The target was a response regulator transcription factor from Parasutterella excrementihominis.

Target sequence: MSEFLDTPELQDKVIVRLVDDDKDFLRSMKLMLEMMGWKVRDFSLAQDFLQEENFKVPGCIVLDMRMPGMTGLELQRQLINDKEKALPIIFLTGHGDVESAVHTLKRGAFDFLQKPVNPLKFNKTIEEACRLSLDNFGASLEDREVIKAFTSLTPREKEI

Starting minibinder sequence: NKAEKIYEKFEEEMEKAMKESGIDDDSEFYAFVYAFRVFMIFNKDPSDDDDDDDDYANMNEDELEEFVDMFIKNFKKKLKKKKKQ

Nothing was measured experimentally; all structures and effects on binding were computational predictions.

The first variant of the binder carried methionine in place of Phe32, lysine in place of Ala57 and methionine in place of Glu63, and scored far below the starting design, the initial baseline. Phe32 had rested against target Met35, while Glu63 had hydrogen-bonded to target Asn118 and touched Leu120. Methionine is a poor substitute in such a bond, but the complex could not be modelled reliably, leaving the cause uncertain.

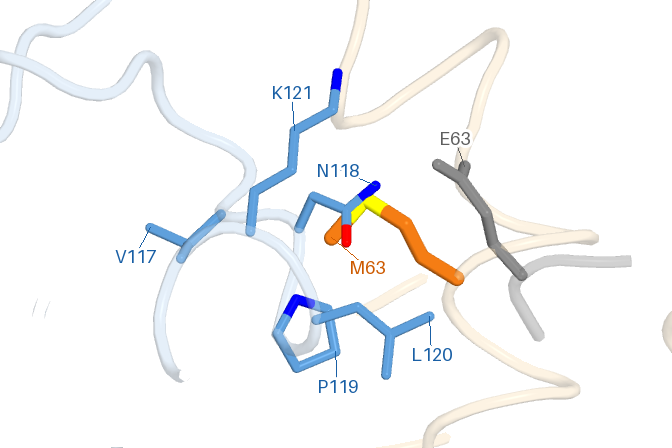
Methionine (orange) in place of Glu63 (gray), superimposed on the baseline pose, with target residues Val117 to Lys121 in blue. The close-ups each come from a single predicted structure, whose polar contacts are dashed; the text follows the consensus of the predictions, so the two can differ.

Glutamine in place of Asn43, arginine in place of Glu63 and tryptophan in place of Glu66 were together predicted to be strongly deleterious. Asn43, in a binder loop, had hydrogen-bonded to the backbone of target Val117, and both helix 3 glutamates had touched target Leu120. No dependable structure emerged, although the longer amide and bulkier helix residues may have fitted this patch poorly.

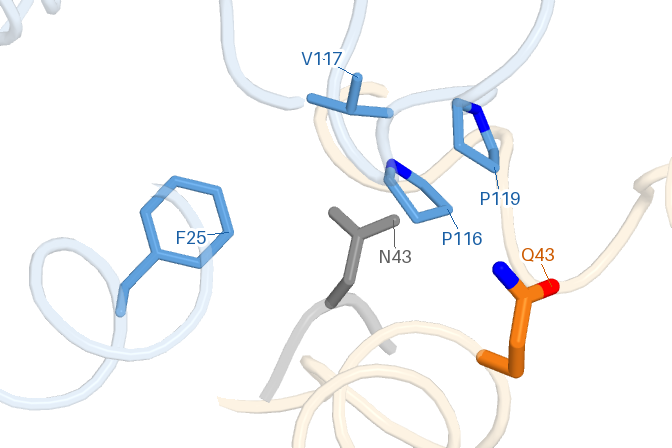
Glutamine in place of Asn43, overlaid on the baseline pose near target Pro116 and Val117.

With tryptophan in place of Phe32, glutamine in place of Phe39 and methionine in place of Asn43, the binder scored below the baseline. From helix 2, Phe39 had contacted target Met29, Met32 and Pro119. The variant's placement was uncertain, but it plausibly suffered from offering an amide to this hydrophobic patch while removing the one that bonded to the target backbone.

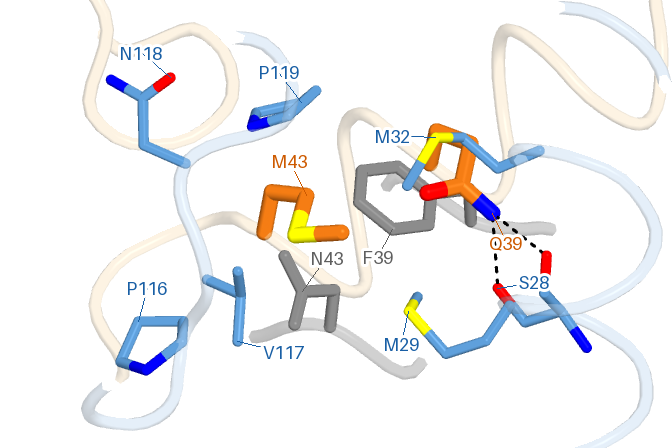
Glutamine in place of Phe39 and methionine in place of Asn43, near target Met29, Met32 and Val117.

A variant combining methionine in place of Tyr34, lysine in place of Asp45 and glutamate in place of Phe71 scored far below the baseline. Tyr34 had lain against target Leu31 and Phe71 against target Met35, whereas Asp45 only grazed target Pro116. A carboxylate beside methionine could be costly to desolvate, though no trustworthy model was available to support this.

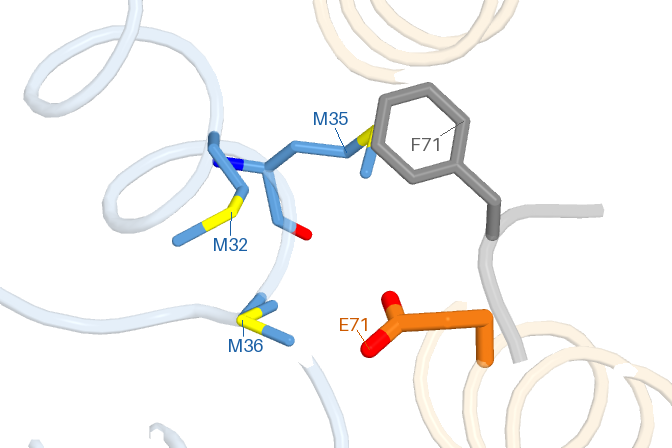
Glutamate in place of Phe71, beside target Met32, Met35 and Met36.

Tyrosine in place of Phe32, valine in place of Phe42 and leucine in place of Met59 were predicted to be deleterious. The tyrosine kept target Met35, reached Leu31 and hydrogen-bonded to Glu34. However, the small valine lost the contacts with target Asp24 and Ser28, and the leucine retained target Pro119 but not Asn118. The binder shifted, gaining backbone hydrogen bonds to target Val117 while its Phe39 left target Met29. The new bonds apparently did not compensate for the lost packing.

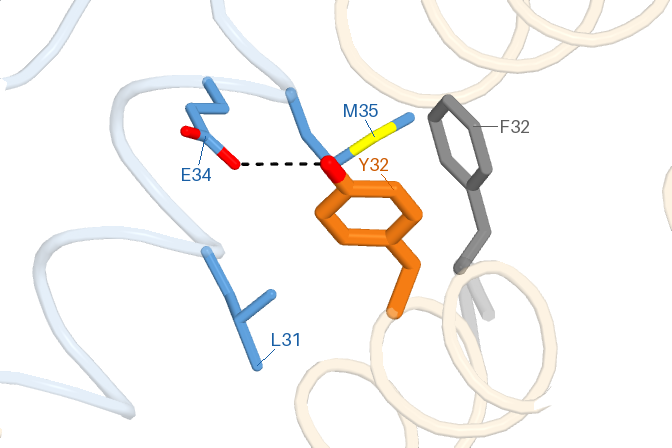
Tyrosine in place of Phe32, with target Leu31, Glu34 and Met35.

Valine in place of Phe42 recurred with glutamine in place of Asn43 and arginine in place of Asn74, and this variant scored below the baseline. The asparagines had hydrogen-bonded to the target backbone at Val117 and Met35, respectively. Such bonds depend on side-chain reach, but without a reliable complex their fate was unknown.

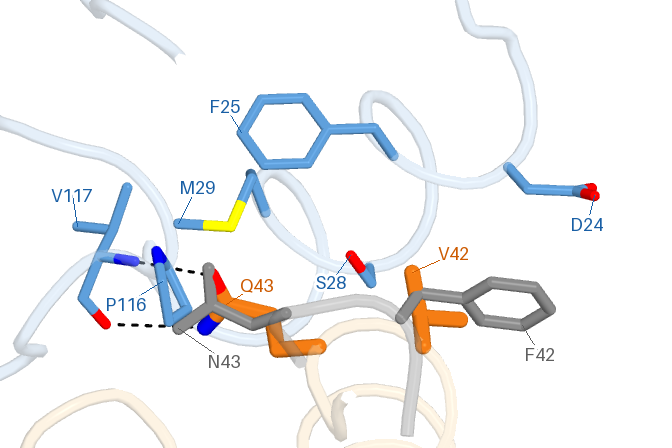
Glutamine in place of Asn43 and valine in place of Phe42, near target Asp24, Ser28 and Val117.

The combination of leucine in place of Asn58, lysine in place of Met70 and glutamine in place of Lys77 was predicted to be highly deleterious. Asn58 had touched target Pro116 and bonded through its own backbone to Asn118, Met70 had met target Met36, and Lys77 had brushed target Pro8. The new arrangement was unresolved; a charge facing target Met36 was one possible liability.

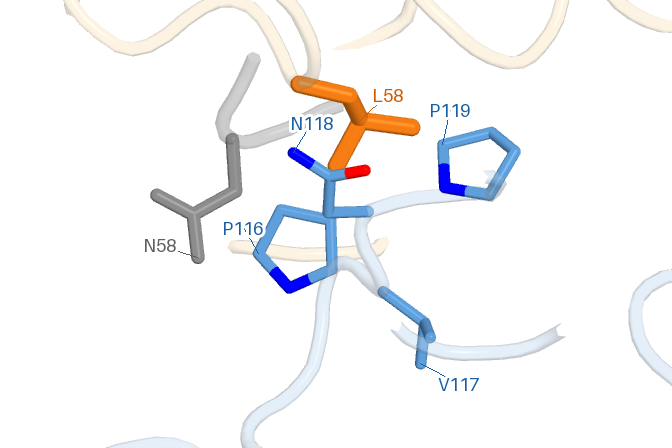
Leucine in place of Asn58, alongside target Pro116 to Pro119.

Introducing aspartate in place of Phe39, phenylalanine in place of Asn43 and threonine in place of Asn74 gave a variant that scored far below the baseline. It could not be placed on the target with confidence. Chemically, it put a charge where a ring had met the target's methionines and removed both asparagine amides that bonded to the target backbone, any of which might have contributed.

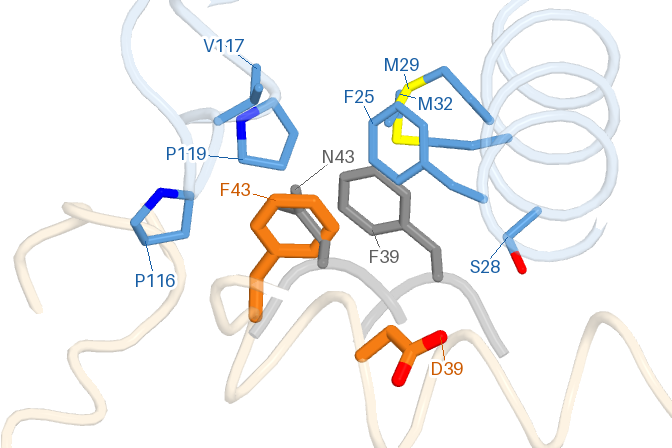
Phenylalanine in place of Asn43 and aspartate in place of Phe39, near target Met29, Met32 and Val117.

Within helix 2, glutamate in place of Ala35, alanine in place of Val38 and arginine in place of Phe42 were jointly predicted to be deleterious. Ala35 had sat against target Leu31 and Met35, and the other two had touched target Ser28. Glutamate may have been too large and charged for the alanine's site, although the modelling settled on no clear complex.

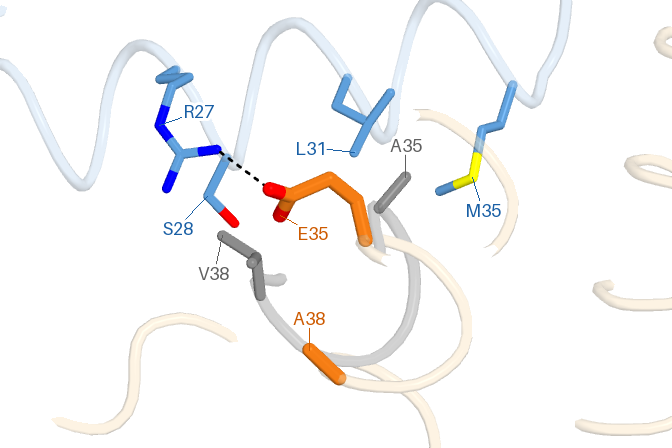
Glutamate in place of Ala35 and alanine in place of Val38, with target Ser28, Leu31 and Met35.

The variant bearing methionine in place of Phe32, tyrosine in place of Glu66 and isoleucine in place of Phe67 scored far below the baseline, still the starting design. Phe67 had reached from helix 3 to target Met32, Met36, Pro119 and Leu120. A shorter, branched isoleucine might not span that surface, but the variant's contacts could not be established.

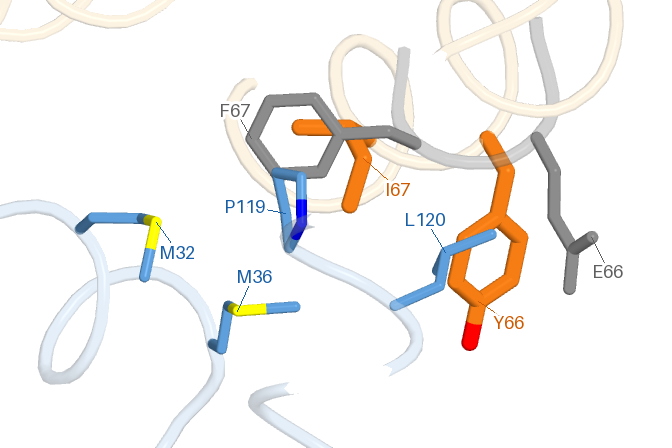
Isoleucine in place of Phe67 and tyrosine in place of Glu66, near target Met32, Met36 and Leu120.

Phenylalanine in place of Val38, paired with arginine in place of Lys77, was predicted to be beneficial. The ring kept the valine's contact with target Ser28 and extended to Arg27, although binder Phe42 lost its hold on Ser28. The arginine settled against target Pro8, which lysine had only brushed, and hydrogen-bonded to target Gln11. Greater reach at either position could explain the gain, and both mutations entered the baseline.

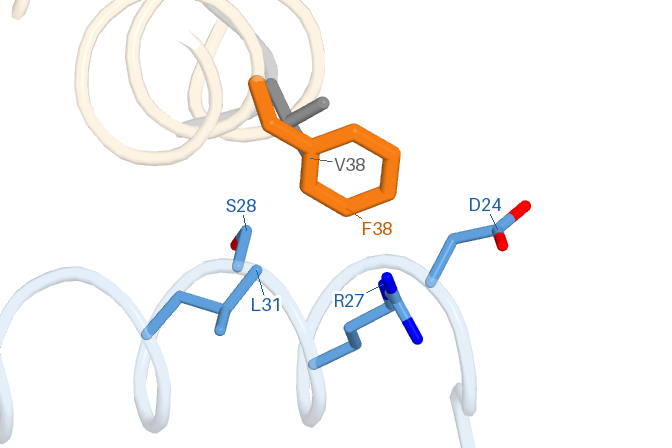
Phenylalanine in place of Val38, with target Asp24, Arg27, Ser28 and Leu31.

On this background, leucine in place of Ala35, methionine in place of Phe39 and threonine in place of Asn43 scored far below the baseline. No convincing complex was obtained. Leucine may have crowded target Leu31 and Met35, methionine lacked the flat ring that had met target Met29, Met32 and Pro119, and threonine may have fallen short of the target backbone at Val117.

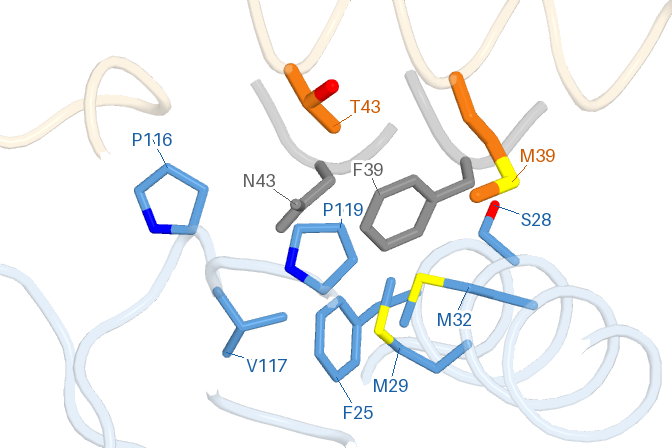
Methionine in place of Phe39 and threonine in place of Asn43, near target Met29, Val117 and Pro119.

Tyrosine in place of Phe32, glutamine in place of Asn43 and aspartate in place of Glu63 were predicted to be deleterious as a set. The tyrosine added target Leu31, the glutamine kept the bond to target Val117 while exchanging Met29 for Phe25, and the aspartate still touched target Leu120. Elsewhere, gains were mixed with losses, including that of binder Phe38 against target Arg27. These exchanges did not clearly explain the decline.

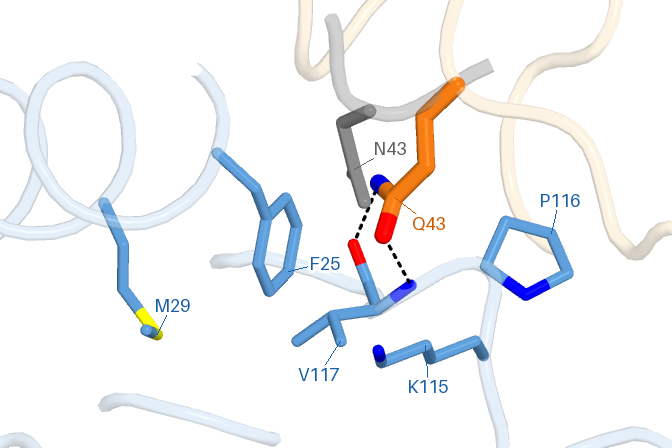
Glutamine in place of Asn43, among target Phe25, Met29, Pro116 and Val117.

A variant with tyrosine in place of Phe38, isoleucine in place of Phe71 and arginine in place of Lys73 scored above the baseline and replaced it. Tyr38 added target Leu31 to its contacts with Arg27 and Ser28, while binder Tyr34 left Leu31 and hydrogen-bonded to Arg27. Ile71 kept target Met35 but lost Met36, and position 73 made no lasting contact before or after. Gains along helix 2 may have outweighed the losses, which included the bond from binder Asn43 to target Val117.

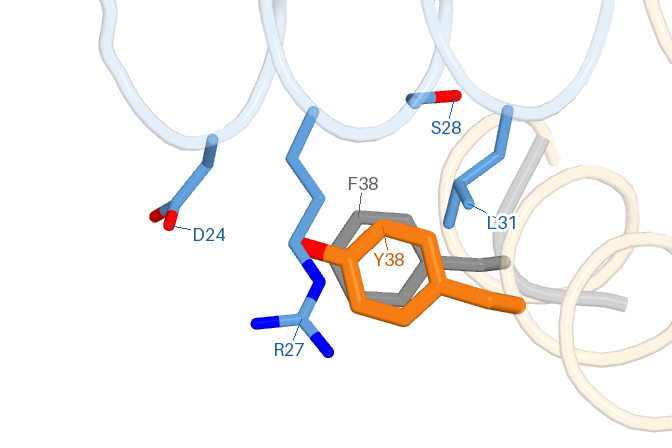
Tyrosine in place of Phe38, beside target Asp24, Arg27, Ser28 and Leu31.

Leucine in place of Phe10, serine in place of Ala35 and glutamine in place of Asn74 were predicted to be beneficial, and all were carried forward. Position 10, in helix 1, stayed out of the interface, and the small serine preserved the alanine's contacts with target Leu31 and Met35. The longer Gln74 moved its hydrogen bond from the backbone of target Met35 to that of Met36, against which it also packed. Binder Tyr38 gained a hydrogen bond to target Asp24. These polar contacts may have helped, but no mutation was isolated.

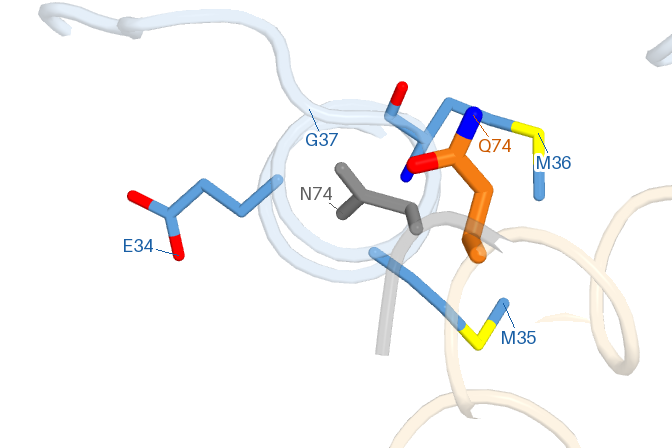
Glutamine in place of Asn74, alongside target Glu34 to Gly37.

With tyrosine in place of Phe39, glutamine in place of Asn43 and leucine in place of Met59, the design scored far below the new baseline. Tyr39 retained target Pro119 but lost Met29 and Met32. Asn43 had regained its bond to target Val117 in the baseline, whereas Gln43 made no persistent contact; Leu59 simply kept target Pro119. Hydrogen bonds to target Asp24, His95 and Asn118 also disappeared, suggesting a wider loosening.

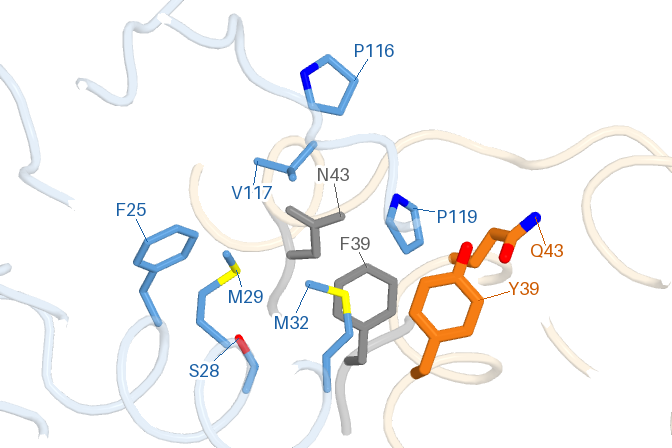
Tyrosine in place of Phe39 and glutamine in place of Asn43, near target Met29, Met32 and Val117.

Phenylalanine in place of Tyr38, tyrosine in place of Phe39 and glutamine in place of Asn43 were predicted to be strongly deleterious. Here Tyr39 kept its hydrophobic partners and bonded to the backbone of target Val117, which Gln43 scarcely reached. Lacking a hydroxyl, Phe38 lost the bond to target Asp24, and binder Asp45 lost its bond to the backbone of target His95. With the aromatic packing preserved, these polar losses offered a plausible explanation.

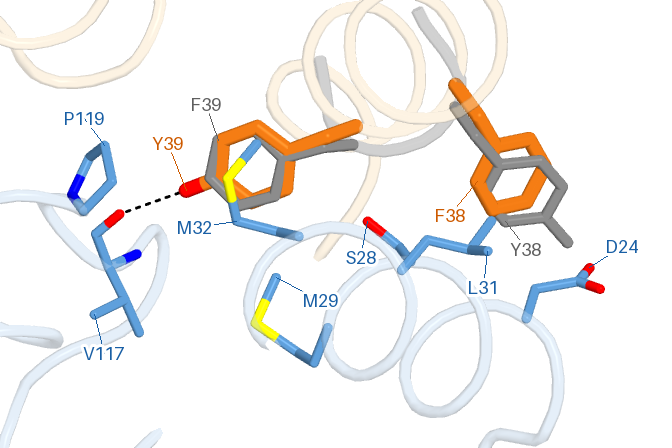
Tyrosine in place of Phe39 and phenylalanine in place of Tyr38, with target Asp24, Met32 and Val117.

Combining tyrosine in place of Phe39 with leucine in place of Ala57 and lysine in place of Gln74 produced a variant that scored far below the baseline. Ala57 had only skimmed target Pro116 to Pro119, and Gln74 had bonded to the backbone of target Met36. A hydroxyl in the hydrophobic patch, extra loop bulk or the missing amide could each have mattered, but the geometry was too uncertain to distinguish them.

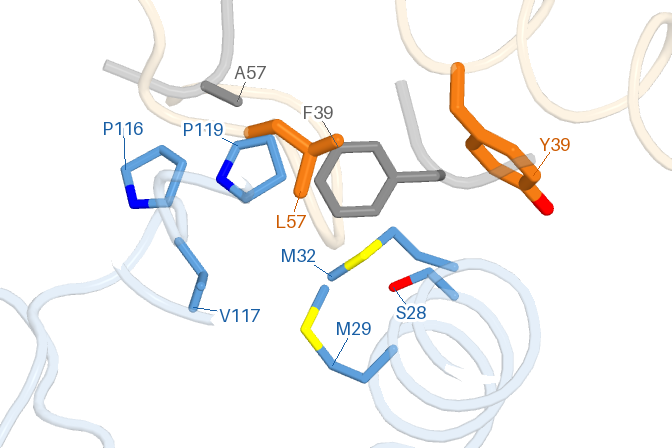
Tyrosine in place of Phe39 and leucine in place of Ala57, overlaid on the baseline pose near target Met32, Val117 and Pro119.

The best design overall carried Leu10, Ser35, Tyr38, Ile71, Arg73, Gln74 and Arg77. It scored far above the starting design, and its interface was predicted with confidence.

Final sequence: NKAEKIYEKLEEEMEKAMKESGIDDDSEFYAFVYSFRYFMIFNKDPSDDDDDDDDYANMNEDELEEFVDMIIRQFKRKLKKKKKQ

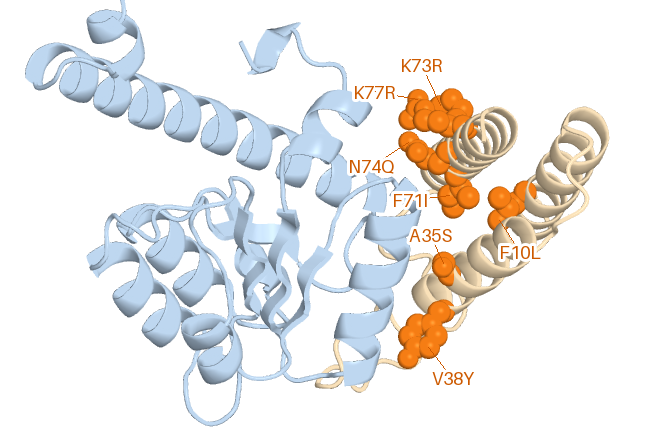
The final complex, with the target pale blue, the binder pale orange and side chains differing from the start as orange spheres.

Overall, the predictions favored a hydrophobic center bordered by hydrogen bonds. Binder Phe39 and Phe67 presented aromatic rings to the patch formed by target Met29, Met32 and Pro119, while binder Phe32, Met70 and Ile71 covered target Met35 and Met36. Along helix 2, the preferred design had a small residue at position 35, a ring at 42, and tyrosines at 34 and 38 that bonded to target Arg27 and Asp24, respectively. Polar side chains at binder Asn43, Asp45, Asn58 and Gln74 engaged the target backbone, and binder Arg77 reached target Pro8.

The predictions disfavored variants that put charges against the target's methionines or shortened binder Phe42 or Phe67. Every variant replacing binder Phe32, Phe39 or Asn43 also scored lower, even with conservative substitutions. Because mutations always came in groups, these preferences were inferred from combinations, which favored keeping the central phenylalanines and the loop asparagine while extending contacts at the edges.